# Fitting a minibinder to a glyoxalase-like domain

The binder covers a mixed surface on its target, a glyoxalase-like domain-containing protein. Aromatic and aliphatic side chains from a helix and nearby strands form a nonpolar patch, bordered by a loop bearing two aspartates. All structures and outcomes here are computed predictions, with no measured affinities behind them.

Target sequence: MTETNEPAETAETADTPRTAETPAPATPAPLHWKLVIDCANPQSQADFWAAALHYAVEDNSAFIERLLELGAVPREAVVEFHARLAFRDLVAVRHPDDPYDQDSGTGLGRRLLFQRVPEAKTGKNRLHLDLHPAAGEREGEVERLERLGASVLRRVKEPGGEWVVMADPEGNEFCVQ

Starting binder: MSEEEKEKLIEELAKIIAELQLMGFPGPPKMSREEIEELIDEVLEEEGEDPEAVNKIYRKVMKAYFRY

Structure prediction before any mutation:
């Protein structure tokens, strides 16, 4: 809380004009990333998390139709999901305000990718999401998430704050702050 | 297959592979245009004038990408 801001010293001392200087080299762009979540059922996981976050399930159907016509993927790699074609083993959800690739439906911004794997979850995850409802809305969101298929694991009250630890339908832990 | 048709096919396959990588399908290191062309040439030598040679090309390149 006290970390507002300490003004940098350098703001006052820039005596040398910069108009004649060679431009500074460009700063390297930050890496883009997406979060990949291994799962048993990418379709149901995508539905849960799209509803939980108010994200959109990606529509890959036009791309899949093209791949099937070309013989580039076997029919066994494709399922129906929300009355359109989807990959059996990969489904993603994306932030609805972020750009996406029109040809494939792939989100280019904030994105969770659910990947089918044969291995069951066997321990506590070492990564988790923190969800931040508006002030006063935590318990309403917990109830909503339970109706979507999540479970409460525990409620935490500490001098530093309160939150609810939940599990998604496949047991992945996350917090509602 | 004419050289022009082969060039278009290489471009289409490279685009499909780029889309699969963007989507997050795990695959080999980036397949080069040269690698795609080699796989095309292998199918064309094996299949001759089979009407389904193009579909077999897509299948072979995708198998190489997916390692299935």
């Amino acid at each position: 809380m006290t970390e507002t801001n300490e003004p940098a010293e350098t703001a006052e001392t820039a005596d040398t004009p910069r108009t004649a200087e060679t431009p500074a080299p460009a700063t390297p762009a930050p890496l883009h990333w997406k979060l990949v979540i291994d799962c048993a059922n990418p379709q149901s996981q995508a539905d849960f998390w799209a509803a939980a976050l108010h994200y959109a399930v990606e529509d890959n159907s036009a791309f899949i139709e093209r791949l099937l016509e070309l013989g580039a993927v076997p029919r066994e790699a494709v399922v129906e999901f929300h009355a359109r074609l989807a990959f059996r083993d990969l489904v993603a959800v994306r932030h609805p305000d972020d750009p996406y690739d029109q040809d494939s439906g792939t989100g280019l911004g904030r994105r969770l990718l659910f990947q089918r794997v044969p291995e069951a979850k066997t321990g506590k995850n070492r990564l988790h999401l923190d969800l931040h409802p508006a002030a006063g809305e935590r318990e309403g969101e917990v109830e909503r998430l339970e109706r979507l298929g999540a479970s409460v694991l525990r409620r935490v009250k500490e001098p530093g704050g309160e939150w609810v630890v939940m599990a998604d339908p496949e047991g992945n832990e996350f917090c509602v702050q | 297959m004419s050289e022009e048709e082969k060039e278009k096919l290489i471009e289409e396959l490279a685009k499909i592979i780029a889309e699969l990588q963007l989507m997050g399908f795990p695959g080999p290191p980036k397949m080069s245009r040269e690698e795609i062309e080699e796989l095309i040439d292998e199918v064309l030598e094996e299949e001759g004038e089979d009407p389904e040679a193009v579909n077999k090309i897509y299948r072979k390149v995708m198998k190489a990408y997916f390692r299935y």

The binder's helix 1 lies across target F63 and reaches the acidic loop at D101 and D103. The loop after helix 1 meets target F87 and L90, while helix 3 rests against target L70 and A72. Every change is made in the binder, and each variant is built on and compared with the current lead, initially the starting design.

## The end of helix 1 and the face of helix 3

With L22F and N55K on the binder, predicted binding is about level with the current lead. In helix 1, L22 lies against target D101, T106 and L108; phenylalanine keeps T106 and L108 but leaves D101. In helix 3, N55 hydrogen-bonds to the backbone of target L70, whereas lysine only grazes that region. Both positions seem to have some latitude, but neither change is kept.

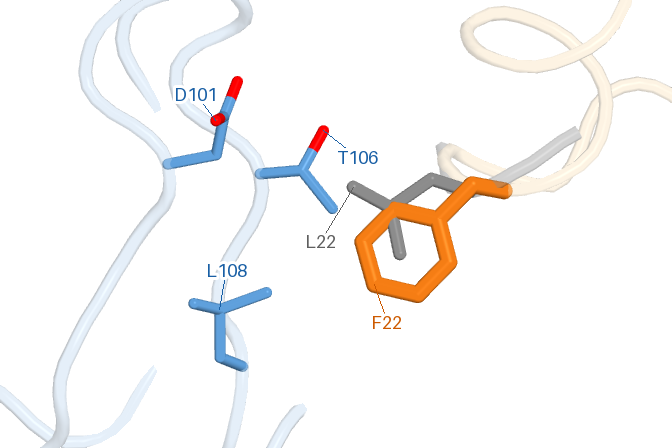
L22F beside target D101, T106 and L108, with the old side chain in gray, the new one in orange and target residues in blue. Dashes in these pictures mark polar contacts in a single prediction; the text counts only contacts that most of the models share.

The next variant pairs M23Q with Y58I: predicted binding deteriorates sharply. In the lead, M23 of helix 1 nestles among target N60, F63, F87 and S104, and its backbone hydrogen-bonds to R111. Y58 of helix 3 covers target L70. The variant cannot be placed reliably, so its contacts are unknown. Putting a polar amide between aromatic rings is one plausible cost.

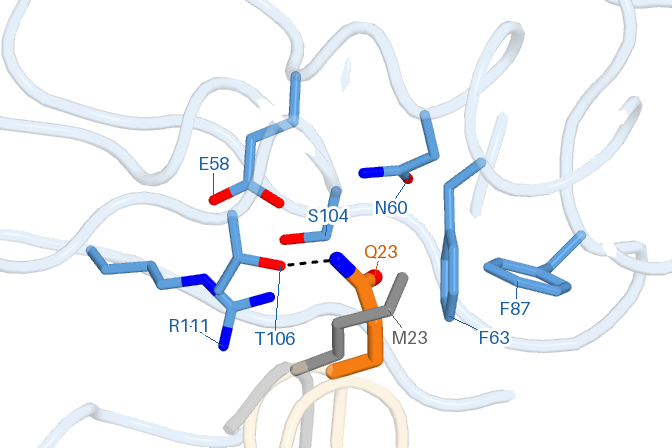
M23Q among target N60, F63, F87, S104 and R111.

Bearing I17V and N55Q, the binder is expected to hold the target about as strongly as the lead. Position 17 in helix 1 makes no lasting target contact with either side chain. Q55 rests on target G71 in place of the hydrogen bond to L70, again suggesting that this bond is dispensable. The lead is unchanged.

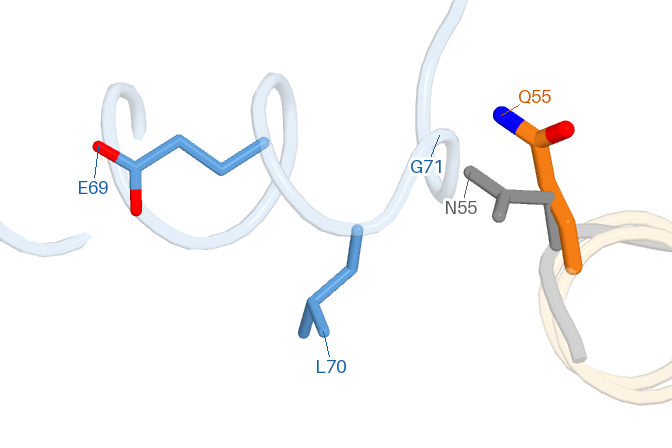
N55Q near target E69, L70 and G71.

What M23I and F25N do to predicted binding is weaken it. I23 loses target N60 but keeps F63, F87, S104 and the backbone bond to R111. The loop suffers more: F25 lies against target F87 and L90, while asparagine only brushes V36, L113 and Q115. Losing that nonpolar cover is the likelier cause, although the pair does not separate the two effects.

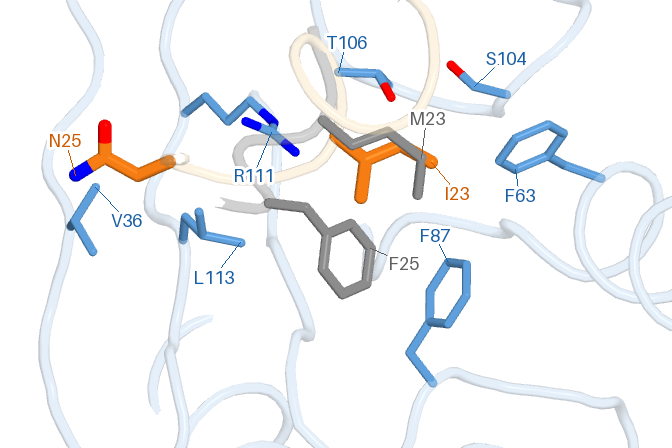
M23I and F25N with target V36, F63, F87, S104, R111 and L113.

## Helix 1 beside the acidic loop

Carrying E19R and Y58K, the modelled complex appears less stable than the lead. Binder E19 touches target F63 and hydrogen-bonds to S104, but sits near the like charges of D101 and D103. Arginine forms salt bridges with both aspartates and loses S104. Meanwhile, K58 scarcely reaches target L70, and binder N55 loses its hydrogen bond. Exposed salt bridges must compete with water and may not repay those losses.

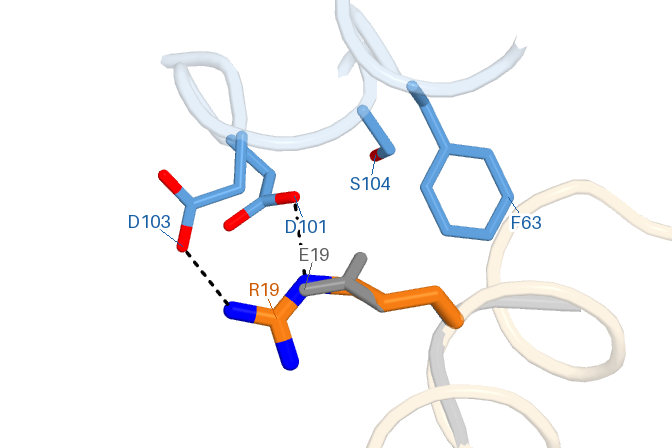
E19R beside target F63, D101, D103 and S104.

With L20F and M23Q, predicted binding is far down. In helix 1, F20 keeps leucine's contact with target F63 and adds L67. Q23 retains the backbone bond and hydrogen-bonds to target N60, T106 and R111, but gives up methionine's packing against F63 and F87. Both variants with Q23 have fared very poorly, suggesting that polar bonds are a bad exchange for nonpolar contact here.

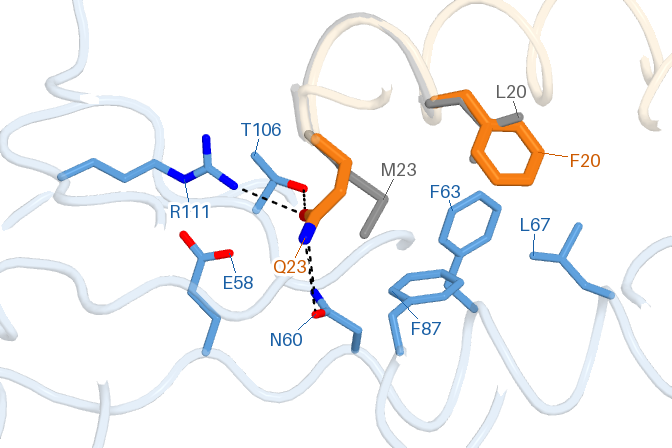
M23Q and L20F with target N60, F63, L67, F87, T106 and R111.

For E19P with Y58L, computed binding deteriorates relative to the lead. P19 retains target F63 and removes the charge repulsion, but loses S104. L58 still meets target L70 and adds A72, while binder I16 shifts from target L67 to L70. Proline lacks the backbone NH that a helix needs, so distortion of helix 1 may outweigh any electrostatic relief.

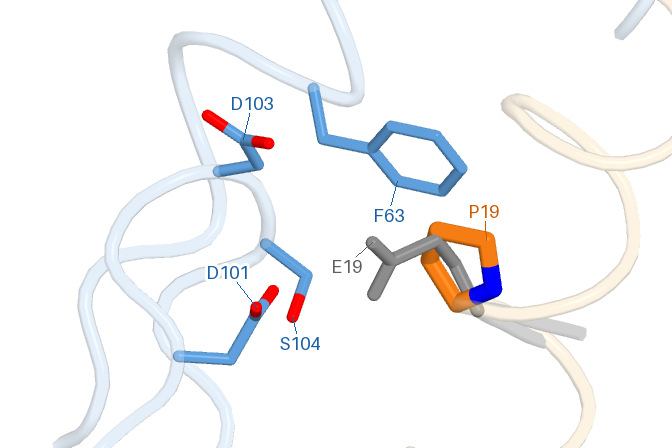
E19P near target F63, D101, D103 and S104.

Bearing K15R and E19Y, the binder is predicted to bind much less strongly. K15 in helix 1 forms a salt bridge with target D103, but arginine finds no stable partner. Y19 touches target F63, D103 and S104 and hydrogen-bonds to D103. The bulky ring may displace its neighbour from that aspartate, so conserving the charge at position 15 does not ensure the salt bridge survives.

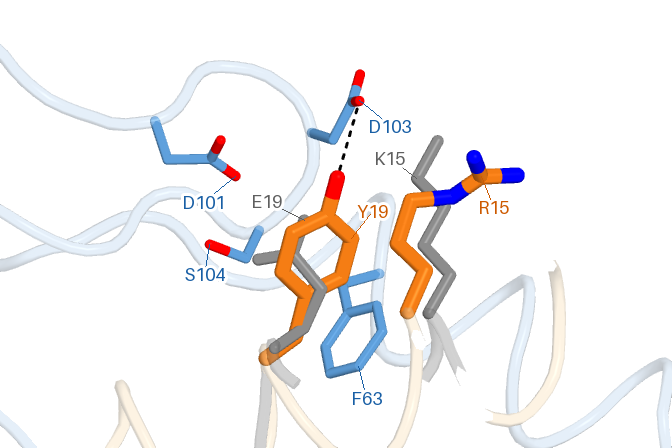
E19Y and K15R beside target F63, D101, D103 and S104.

## The turn out of helix 1

What M23P and P26K do to expected binding is weaken it severely. No trustworthy bound arrangement emerges. In the lead, the loop residue P26 only skims target Q115, whereas M23 reaches into the aromatic patch. Proline at 23 would shorten that reach and constrain the backbone that bonds to target R111, and removing proline at 26 could loosen the loop.

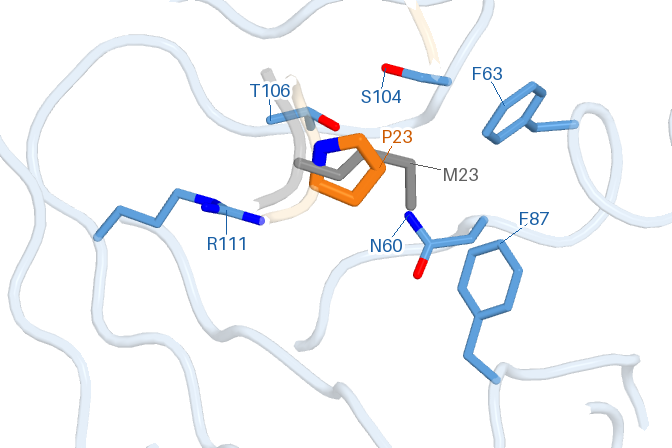
M23P with target N60, F63, F87, S104 and R111.

Carrying L22E and M23T, the complex is predicted to be less stable than the lead. E22 keeps target T106 and L108 but leaves D101, whose charge it shares. T23 holds target F87 and the backbone bond to R111 and hydrogen-bonds to T106, yet loses N60, F63 and S104. A short, polar side chain probably fills this space too poorly.

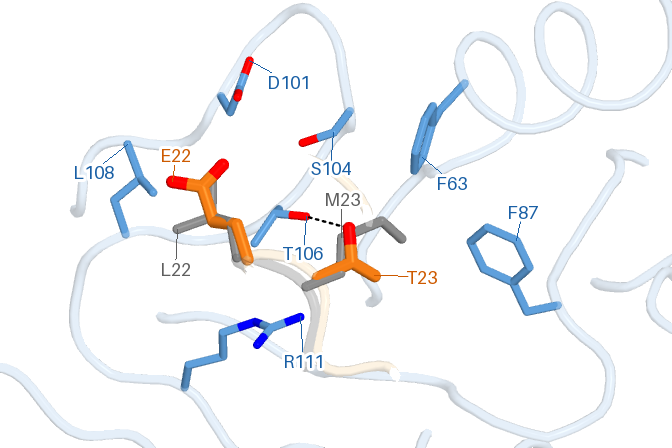
M23T and L22E with target F63, F87, D101, T106, L108 and R111.

With G24A and F66Y, modelled binding is down. Alanine, like glycine, makes only glancing contact with target K34, L90 and L113. In helix 3, binder F66 hardly meets target V73, while tyrosine settles against F87 and L90. At the same time, binder F25 loses target F87, and M23 loses N60 and S104. Tyrosine may compete with F25, or the turn may need glycine's backbone freedom.

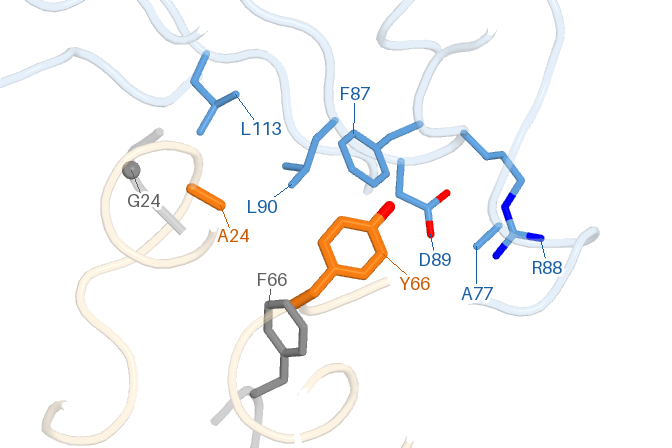
F66Y and G24A near target A77, F87, L90 and L113, with the old binder laid onto the new pose.

## Along the target's F63

For E19L with N55Q, predicted binding improves over the lead. L19 keeps contact with target F63 and S104, giving up a hydrogen bond but removing the negative charge near D101 and D103. Unlike proline it suits a helix, and it is smaller than arginine or tyrosine. Q55 only lightly meets target L70 and G71. Since N55Q earlier appeared in a neutral variant, E19L is the likelier source of the gain. Both changes enter the new lead.

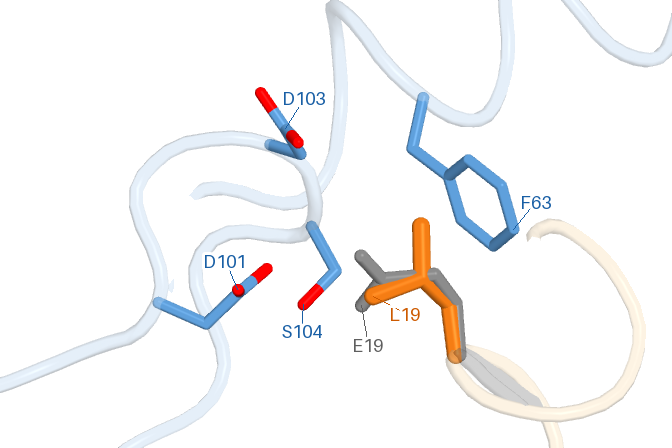
E19L beside target F63, D101, D103 and S104.

Bearing L20Q and R59S, the binder is expected to bind far less strongly than this lead. Q20 still touches target F63, and position 59 in helix 3 only grazes target G71 before and after. Binder E12 even gains a salt bridge with target R66. The contacts do not explain the drop, though burying an amide where leucine sat could be costly.

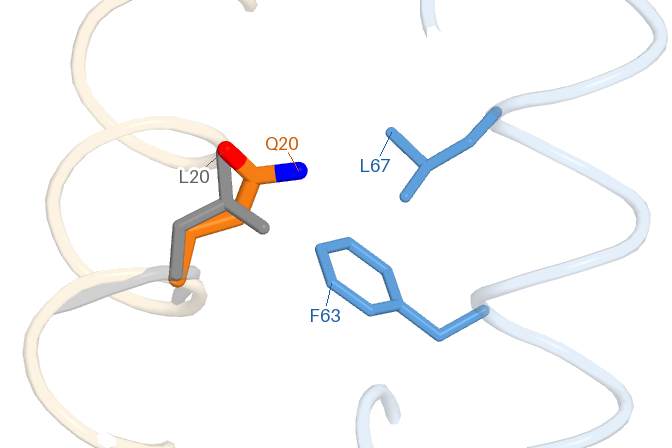
L20Q beside target F63 and L67.

What E12N and M23I do to computed binding is strengthen it. In helix 1, E12 is marginally in touch with target R66, and asparagine has no steady contact. I23 loses target N60 but preserves F63, F87, S104 and the backbone bond to R111. No new contact accounts for the gain; isoleucine may offer similar nonpolar cover with less flexibility to lose. The result also points toward F25N as the trouble in the earlier M23I variant. Both changes are carried into the lead.

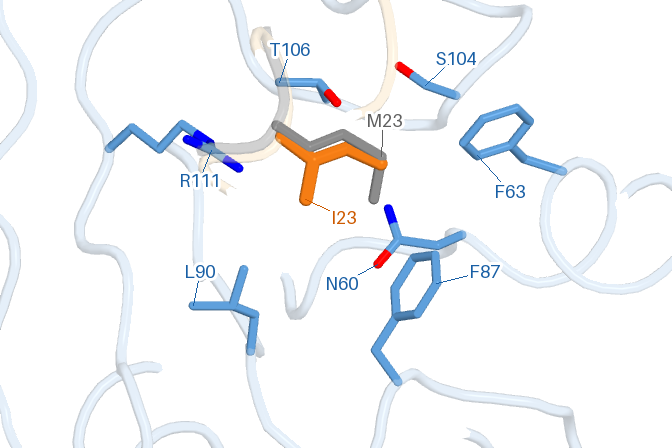
M23I among target N60, F63, F87, S104 and R111.

Carrying S2T and L20F, the modelled complex appears about as stable as the lead. Position 2, at the binder's N-terminus, makes no steady target contact either way. F20 extends leucine's contact with target F63 to L67 and F87, without evident benefit. Its tolerance here supports M23Q as the main liability in their earlier pairing. The lead stays as it is.

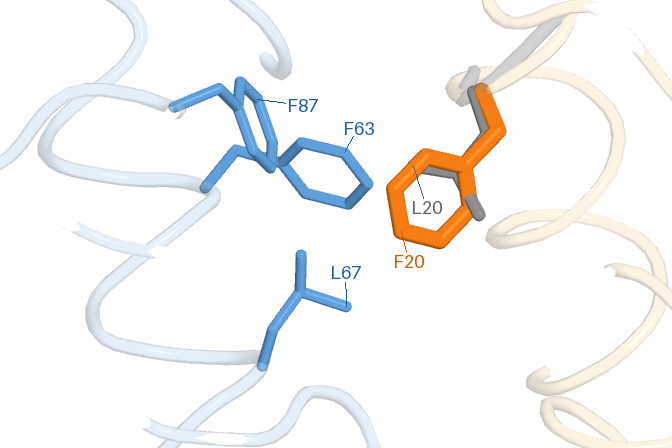
L20F against target F63, L67 and F87.

## The aromatic patch and neighbouring strands

With L20Y and I23W, predicted binding falls steeply. The variant has no dependable placement on the target. In the lead, L20 and I23 sit about a helical turn apart and both touch target F63, so two large rings may overfill the space they share.

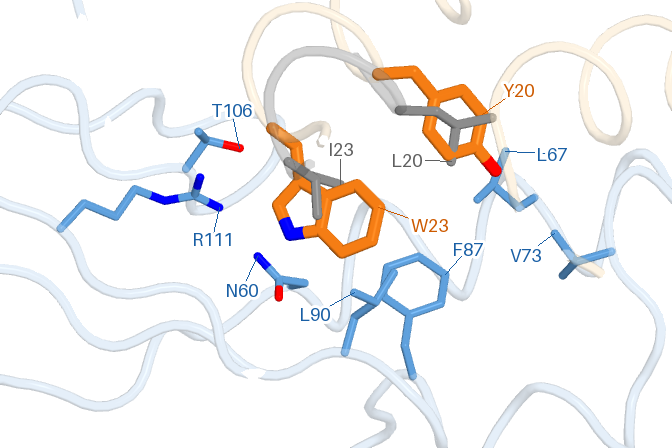
I23W and L20Y with target N60, L67, V73, F87, L90 and R111.

For G24E with R59Q, expected binding deteriorates greatly. Again the bound geometry is too uncertain to read. The lead's G24 only brushes target K34, L90 and L113, and its R59 only brushes G71. Sparse contact need not mean freedom to substitute: both replacements of G24 occur in poorer variants, consistent with a turn that needs glycine, though neither was tested alone.

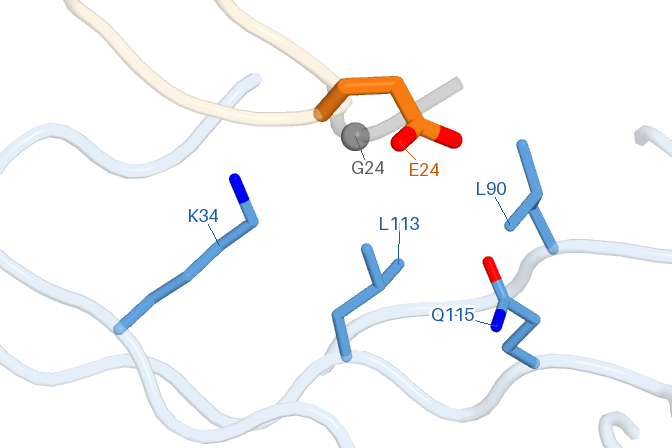
G24E near target K34, L90, L113 and Q115.

Bearing I17V and L20Y, the binder is predicted to bind less strongly. Position 17 remains without steady target contact. Y20 keeps target F63, adds L67 and hydrogen-bonds to the backbone of A72, but binder I16 loses F63. Because I17V and L20F each appeared in neutral variants, tyrosine's hydroxyl is the suspect, perhaps forcing a shift to find its partner. Neither change is kept.

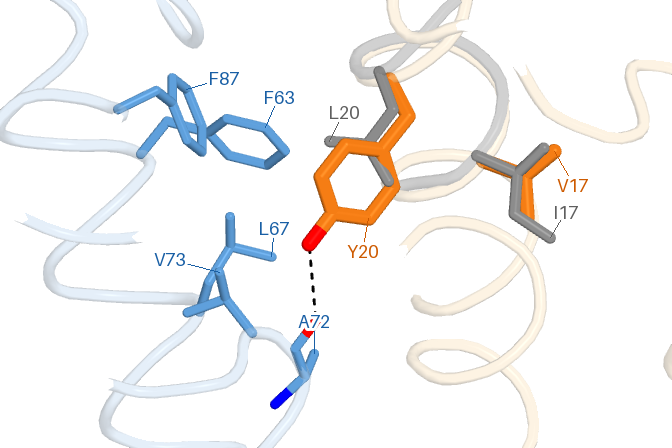
L20Y and I17V with target F63, L67, A72, V73 and F87.

## What this surface asks of a binder

The best design overall carries E12N, E19L, M23I and N55Q. It is predicted to bind better than the starting design, and its interface is modelled with confidence.

Final binder: MSEEEKEKLIENLAKIIALLQLIGFPGPPKMSREEIEELIDEVLEEEGEDPEAVQKIYRKVMKAYFRY

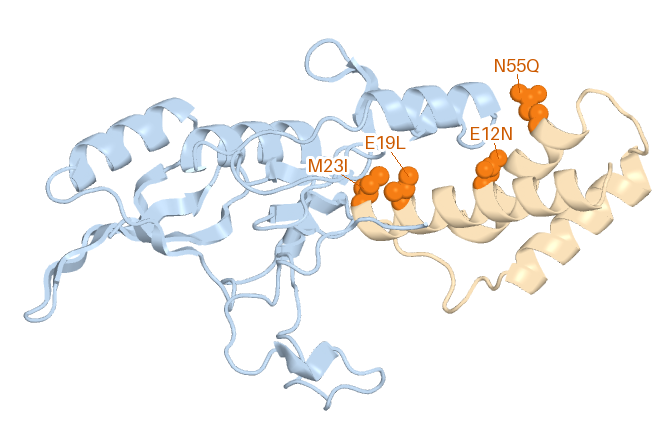
The whole final complex, with the target in pale blue, the binder in pale orange and side chains that differ from the start as orange spheres.

The predictions favor a nonpolar face on helix 1, with binder I16, L19, L20 and I23 gathered around target F63. Position 19 suits a neutral, helix-friendly side chain of moderate size. Position 20 accepts leucine or phenylalanine. Position 23 suits isoleucine or methionine, reaching both target F63 and F87 while its backbone bonds to R111.

Around that centre, they favor keeping binder K15 paired with target D103, L22 against T106 and L108, and G24 leading into an aromatic F25 over F87 and L90. On helix 3, binder Y58 and M62 provide nonpolar cover for target L70 and A72, while position 55 tolerates several polar residues.

Since every change was tested in a pair, the cautions are inferences. The predictions argue against polar side chains at binder positions 20, 23 and 25, proline in helix 1, tyrosine or tryptophan crowding target F63, and replacing G24. Above all, they disfavor trading nonpolar fit for extra hydrogen bonds or salt bridges.